# Side-chain replacements in a minibinder against a DUF5017 domain-containing protein

A tryptophan on a β-strand is the most distinctive residue of the site studied here, on a DUF5017 domain-containing protein from Bacteroidales. The designs were variants of a 79-residue helical minibinder. Nothing here was measured: all structures and effects were predicted by computation.

Target sequence: MKHLYTILFLIPLFFVASCDDVLKEVDFSVTTEKTSYTVGEEVVFNIVNAPDWVTFYSGEEGKSYPDSYGASIKNMRNELFTYSYSYSNPGTYKVVFVGGNTNYQGSKEQTVTLTLTIK

Starting binder: FEMIYRMYKRVARRIPREAKKGEPYVEKARKSGNPQYIARVIRALAEILRSSKSLSRRDRRRIRMLIMLLVMMIRILAQ

That tryptophan, target W53, lay against binder P35, Q36 and A39 of helix 3. Binder helix 2 met the target loop at Y69, and helix 4 reached target M76 and Y104. Each mutant was compared with its parent, the best design up to that point. Replaced residues always belong to the binder.

## R40H

R40, in helix 3, formed a salt bridge with target E109 and a hydrogen bond with target Y65. With R40H in the binder, the complex was predicted to be much less stable. Histidine lay against E109 and hydrogen-bonded to it, but the salt bridge and the Y65 bond were gone. A shorter, mostly neutral side chain probably could not substitute for arginine's charge.

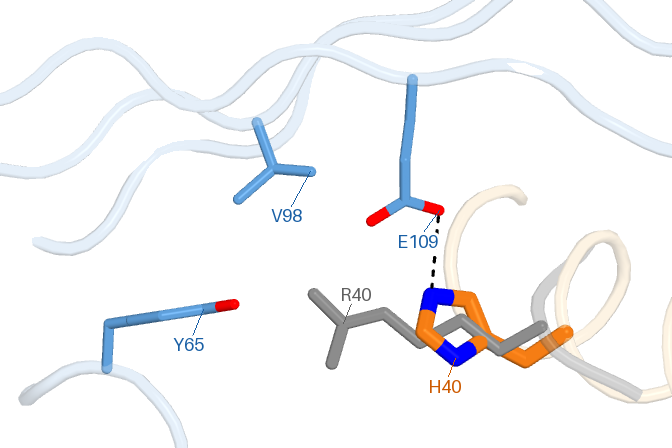
R40H near target Y65 and E109, with the old side chain in gray, the new one in orange and target residues in blue. Dashes in these pictures mark polar contacts in a single prediction; a bond that most other predictions lack is treated as absent in the text.

## N34E

N34, in the loop before helix 3, hydrogen-bonded to target T55 and the backbone of target G70. When introduced, N34E greatly impaired predicted binding. Glutamate kept the G70 bond, lay against target Y69 and bonded to target Y57, while binder Y37 lost its own bond to Y57. The longer, charged side chain may have disturbed its neighbours.

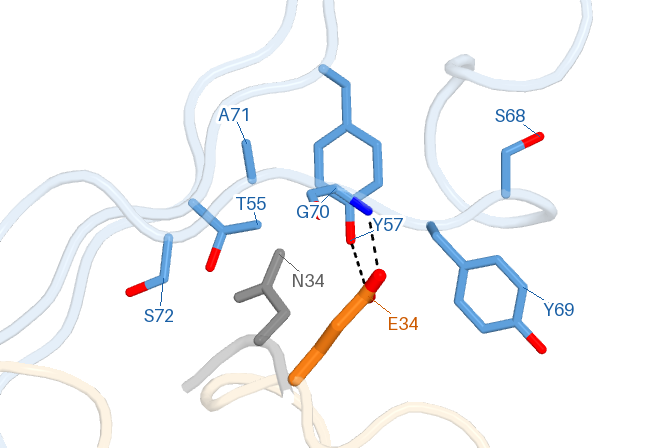
N34E with target T55, Y57, Y69 and G70.

## N34S

The next mutant put serine in place of the same asparagine, the partner of target T55 and G70. Relative to the parent, N34S gave a predicted binder of about equal strength. Serine only grazed T55, suggesting that the asparagine's hydrogen bonds were dispensable and that glutamate had suffered from its size or charge. The parent was retained.

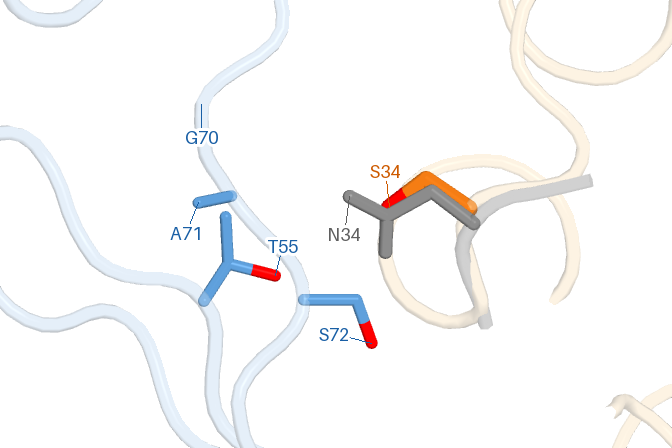
N34S beside target T55 and G70.

## A39I

A39, in helix 3, rested against target W53 and T102. In terms of predicted binding, A39I was a large step backward. The mutant could not be placed reliably on the target. A branched side chain probably did not fit where a methyl group had let the helix approach closely.

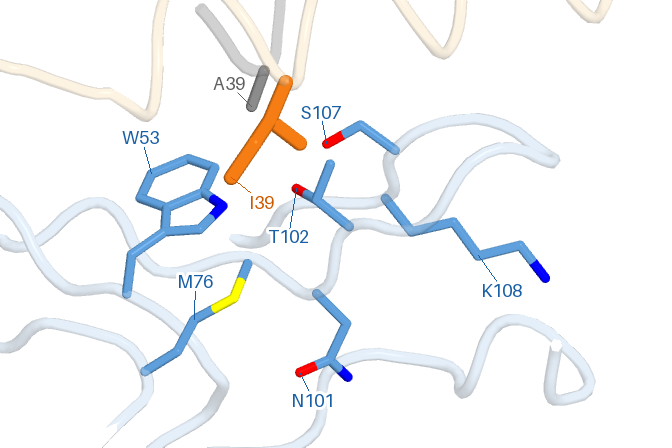
A39I, laid onto the parent's pose, with target W53 and T102.

## Q36R

Q36, in helix 3, lay against target W53, T55 and V98 and hydrogen-bonded to T55 and target Y57. With Q36R, the modelled complex was far less stable. No dependable binding arrangement emerged. Burying a long, charged group on this largely nonpolar patch was probably costly.

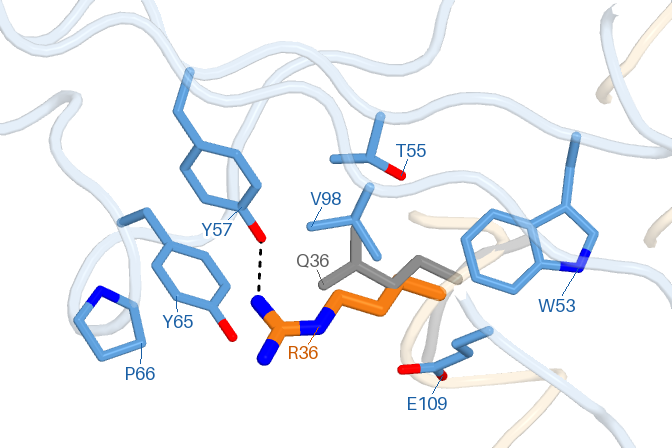
Q36R among target W53, T55, Y57 and V98.

## P35W and R75F

P35, at the start of helix 3, contacted target W53, while R75 in helix 4 only brushed target M76. Introduced together, P35W and R75F severely impaired predicted binding. The mutant's position on the target was uncertain. Tryptophan may have crowded W53, but neither replacement was tested alone.

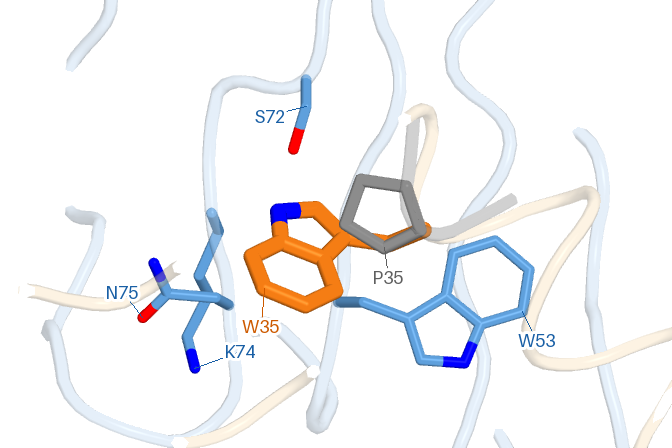
P35W near target W53, S72 and K74.

## R40N, I67M and A78S

R40 bonded to target E109 and Y65. In helix 4, I67 lay against target Y104, and A78 met target N75 and M76 and made a backbone hydrogen bond to target R77. Relative to the parent, the triple mutant was a poorer predicted binder. The binder shifted: M67 kept the Y104 contact, but N40 scarcely reached E109 and S78 only skimmed target D52, W53 and I73. Losing the salt bridge plausibly contributed, although the effects could not be separated.

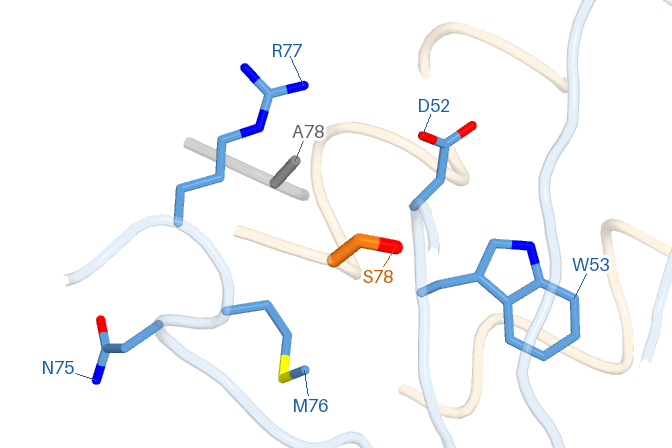
A78S with target D52, W53, N75, M76 and R77.

## V71S

V71, in helix 4, sat against target N103 and Y104. For predicted binding, V71S was a step backward. Serine retained only the Y104 contact, and binder I42 lost touch with target T102. The small polar group probably covered this loop less well than valine.

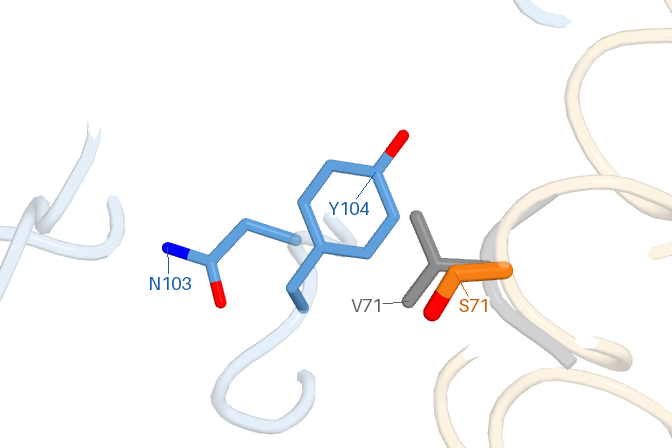
V71S beside target N103 and Y104.

## A39N, A78T and Q79E

A39 contacted target W53 and T102, A78 met target N75, M76 and R77, and the terminal Q79 lightly touched R77. With all three replacements, the complex was expected to be much less stable. The prediction gave no trustworthy placement. Enlarging position 39 was a likely cause, given A39I, but the other two could have contributed.

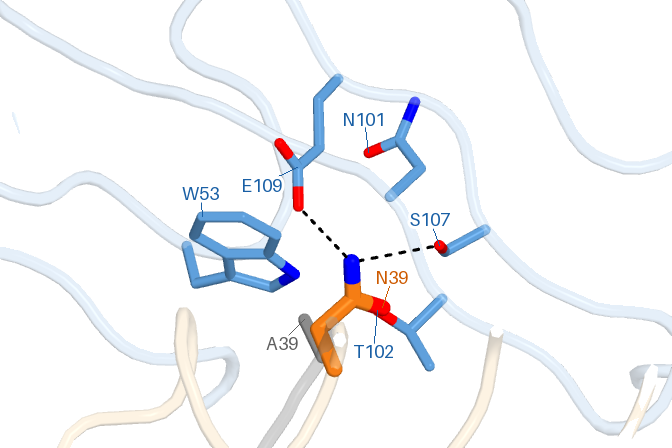
A39N with target W53, T102 and S107.

## N34T, Q36W and Y37T

N34 bonded to target T55 and G70, Q36 covered target W53, T55 and V98, and Y37 in helix 3 hydrogen-bonded to target Y57 and the S68 backbone. Introduced together, the replacements sharply weakened predicted binding. No clear docking geometry was found. Added bulk at 36 or the missing aromatic ring at 37 could each have been responsible.

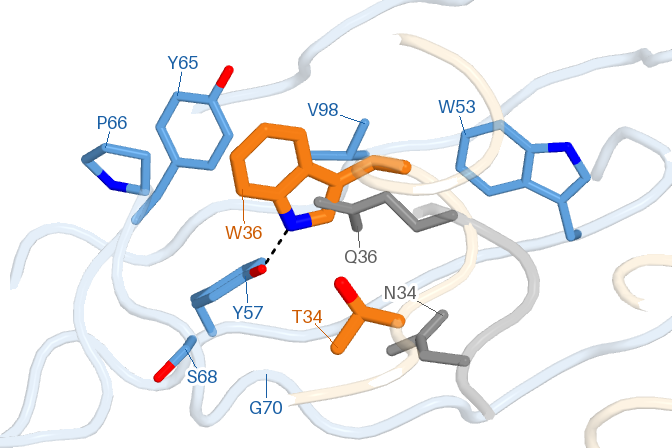
Q36W and N34T with target W53, Y57, G70 and V98.

## K31E, Q36M and I74V

K31, in helix 2, lay against target Y69. Q36 covered target W53, T55 and V98, with hydrogen bonds to T55 and Y57, and I74 in helix 4 contacted target M76 and T102. Relative to the parent, this mutant was a better predicted binder, and it became the new parent.

E31 added a hydrogen bond to Y69, whose backbone now bonded to binder N34 and Y37. M36 covered the same patch without glutamine's hydrogen bonds, and V74 only grazed W53 and T102. Binder P35 moved from W53 to target S72. A flexible nonpolar residue at 36 and a firmer hold on Y69 may both have helped, but no replacement was isolated.

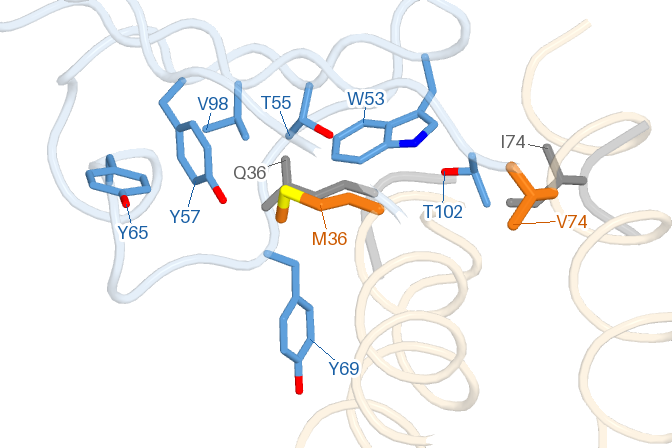
Q36M and I74V with target W53, T55, V98 and T102.

## R43K

R43, in helix 3, formed a salt bridge with target E109. In predicted binding, R43K was neither a gain nor a loss, and it was not kept. Lysine gave up the bridge and lightly touched target G106 and S107. This bridge apparently mattered little while R40 still paired with E109.

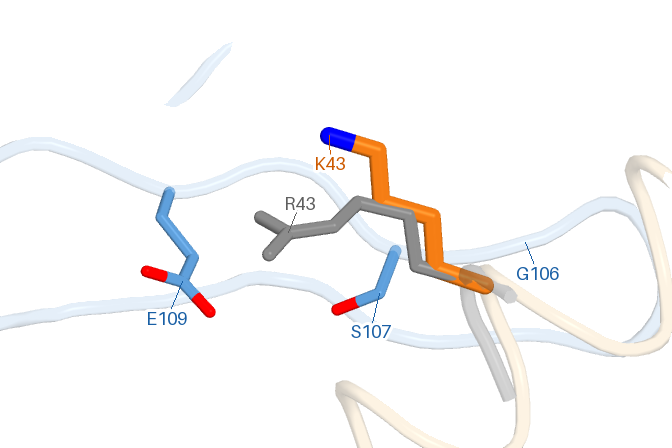
R43K near target G106, S107 and E109.

## S32V and A39L

S32, in helix 2, touched target Y69, and A39 faced target W53 and T102. With S32V and A39L, the computed complex was far less stable. The binder had no well-defined placement. This again suggested too little room at position 39, although a cost from S32V could not be excluded.

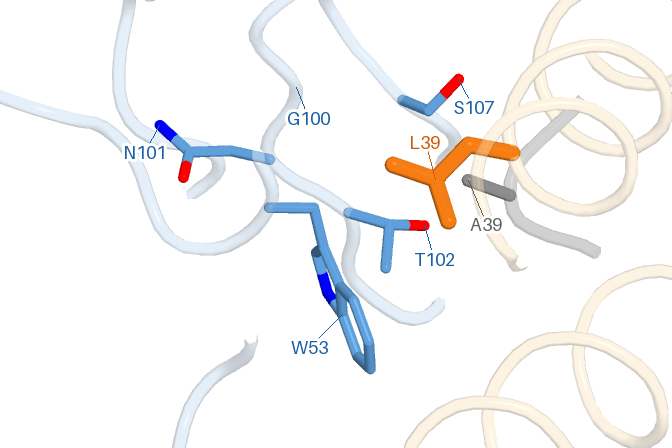
A39L with target W53, T102 and S107.

## I42V and A44V

Both positions lay in helix 3, where I42 contacted target T102 and G106 and A44 made no consistent target contact. Introduced together, I42V and A44V improved predicted binding and were carried forward. V42 kept both contacts, V44 remained out of the interface, and binder V74 now settled against target W53 and T102. Trimming position 42 may have allowed a closer fit, or V44 may have acted within the binder.

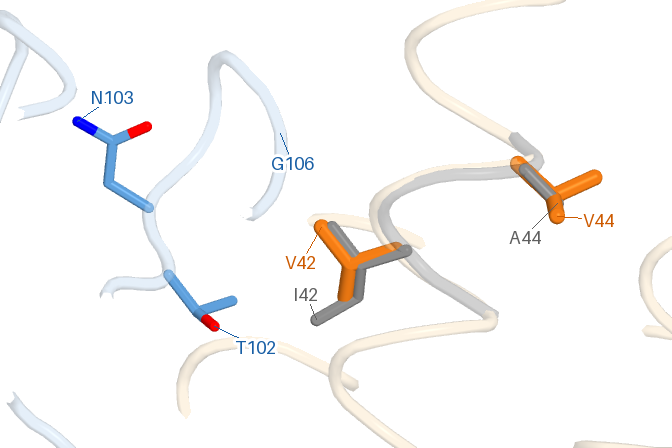
I42V and A44V with target T102, N103 and G106.

## M36Y, R43Y and A46S

In helix 3, M36 covered target W53, T55 and V98, R43 paired with target E109, and A46 skimmed target Q105 and G106. Relative to the parent, the mutant was a much poorer predicted binder. Y36 and S46 kept the same partners, while Y43 lost the salt bridge and only brushed target S107. Since lysine had lost that bridge without penalty, the contacts did not explain the drop; aromatic bulk was a possible cause.

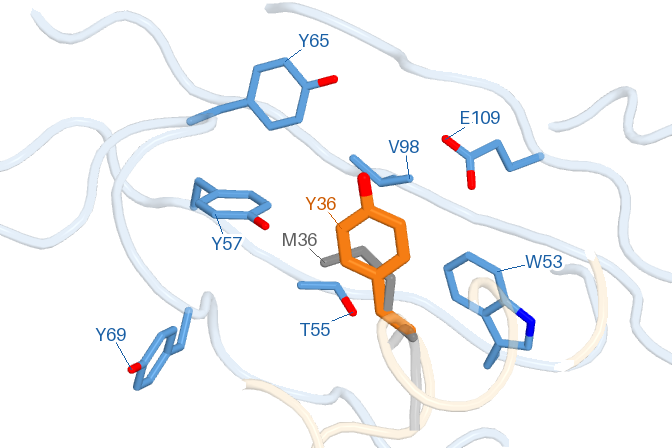
M36Y among target W53, T55, Y57 and V98.

## R40M

In this parent, R40 engaged the target through its salt bridge with E109. For predicted binding, R40M was a setback. Methionine made no lasting target contact. As it offered length without charge, the result supported a role for the positive charge at 40.

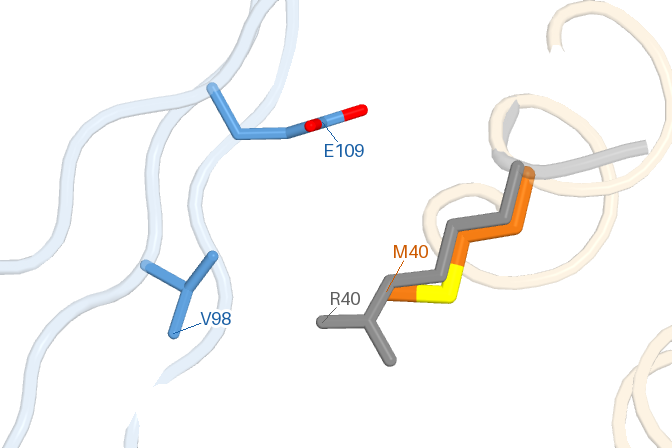
R40M near target V98 and E109.

## A46S

A46, in light contact with target Q105 and G106, was now replaced alone. With A46S, the complex was predicted to be about as stable as before, and the parent was retained. Serine touched the same residues just as lightly. The earlier triple mutant's loss therefore probably came from one or both tyrosines.

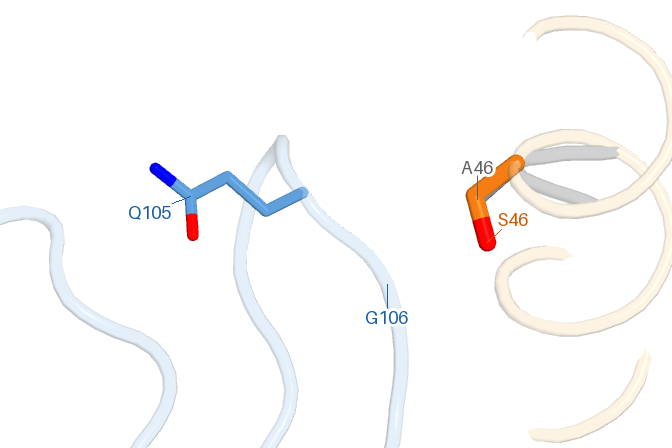
A46S with target Q105 and G106, the old binder laid onto the new pose.

## R40N, V42N and M68G

R40 paired with target E109, V42 contacted target T102 and G106, and M68 in helix 4 lay against target Y104. Introduced together, the replacements impaired predicted binding. N40 hydrogen-bonded to E109 and N42 to the backbone of target N103 and G106, but G68 hardly reached Y104, and binder R43 also lost its salt bridge. The new hydrogen bonds apparently did not repay the lost charge pairing and nonpolar contact.

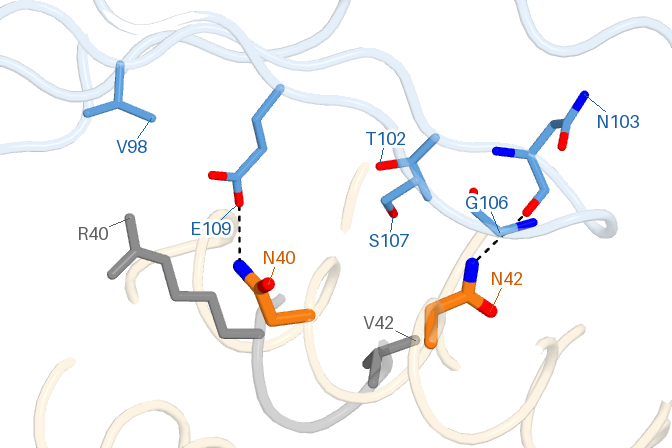
V42N and R40N with target T102, N103, G106 and E109.

## F1M

F1, at the binder's N terminus, had no persistent contact with the target. Relative to the parent, F1M gave a better predicted binder and was kept. Methionine also stayed clear of the target, so the contacts did not explain the gain.

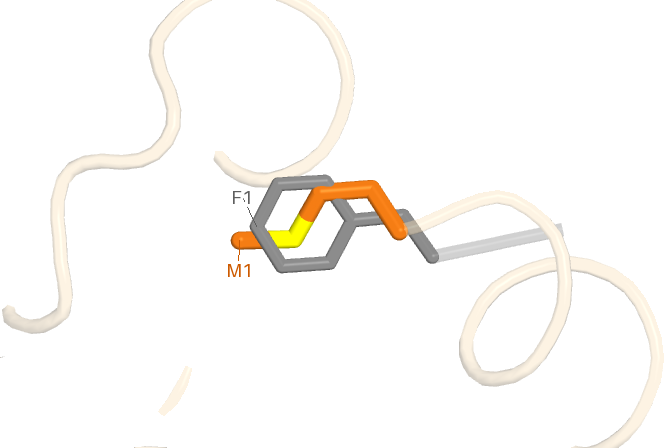
F1M, with no target residue close enough to be drawn.

## The final design

The best design carried F1M, K31E, Q36M, I42V, A44V and I74V. It was predicted to bind far better than the starting design, with a confidently modelled interface.

Final binder: MEMIYRMYKRVARRIPREAKKGEPYVEKARESGNPMYIARVVRVLAEILRSSKSLSRRDRRRIRMLIMLLVMMVRILAQ

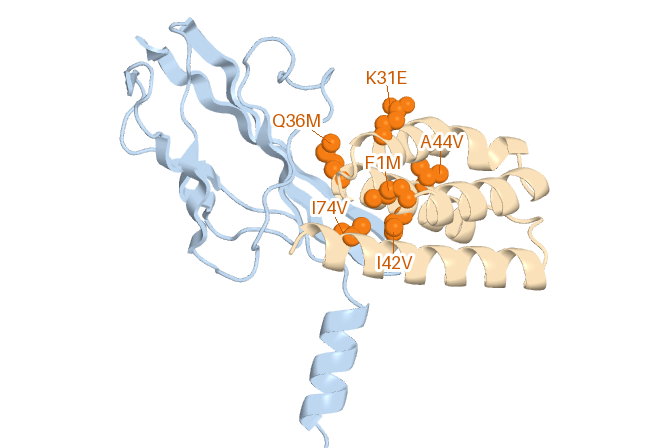
The whole final complex, with the target in pale blue, the binder in pale orange and side chains that differ from the start as orange spheres.

## What the predictions favor

The predictions favored a close, mostly nonpolar fit around target W53 and T102. Binder position 39 did best as alanine, and every mutant with a larger residue there lost heavily. Methionine at 36 and valine at 42 and 74 belonged to improved mutants, though none was tested alone. Arginine at 36 was strongly disfavored, as were combinations with an aromatic residue there.

At the edges, the predictions favored arginine at binder position 40, opposite target E109, and valine over serine at 71, beside target N103 and Y104. Target Y69 was held by binder K28, E31, S32, N34 and Y37, and position 34 accepted asparagine or serine but not glutamate. Lysine at 43 and serine at 46 were tolerated. The main changes to avoid were added bulk at 39, charge at 36, and loss of the positive charge at 40.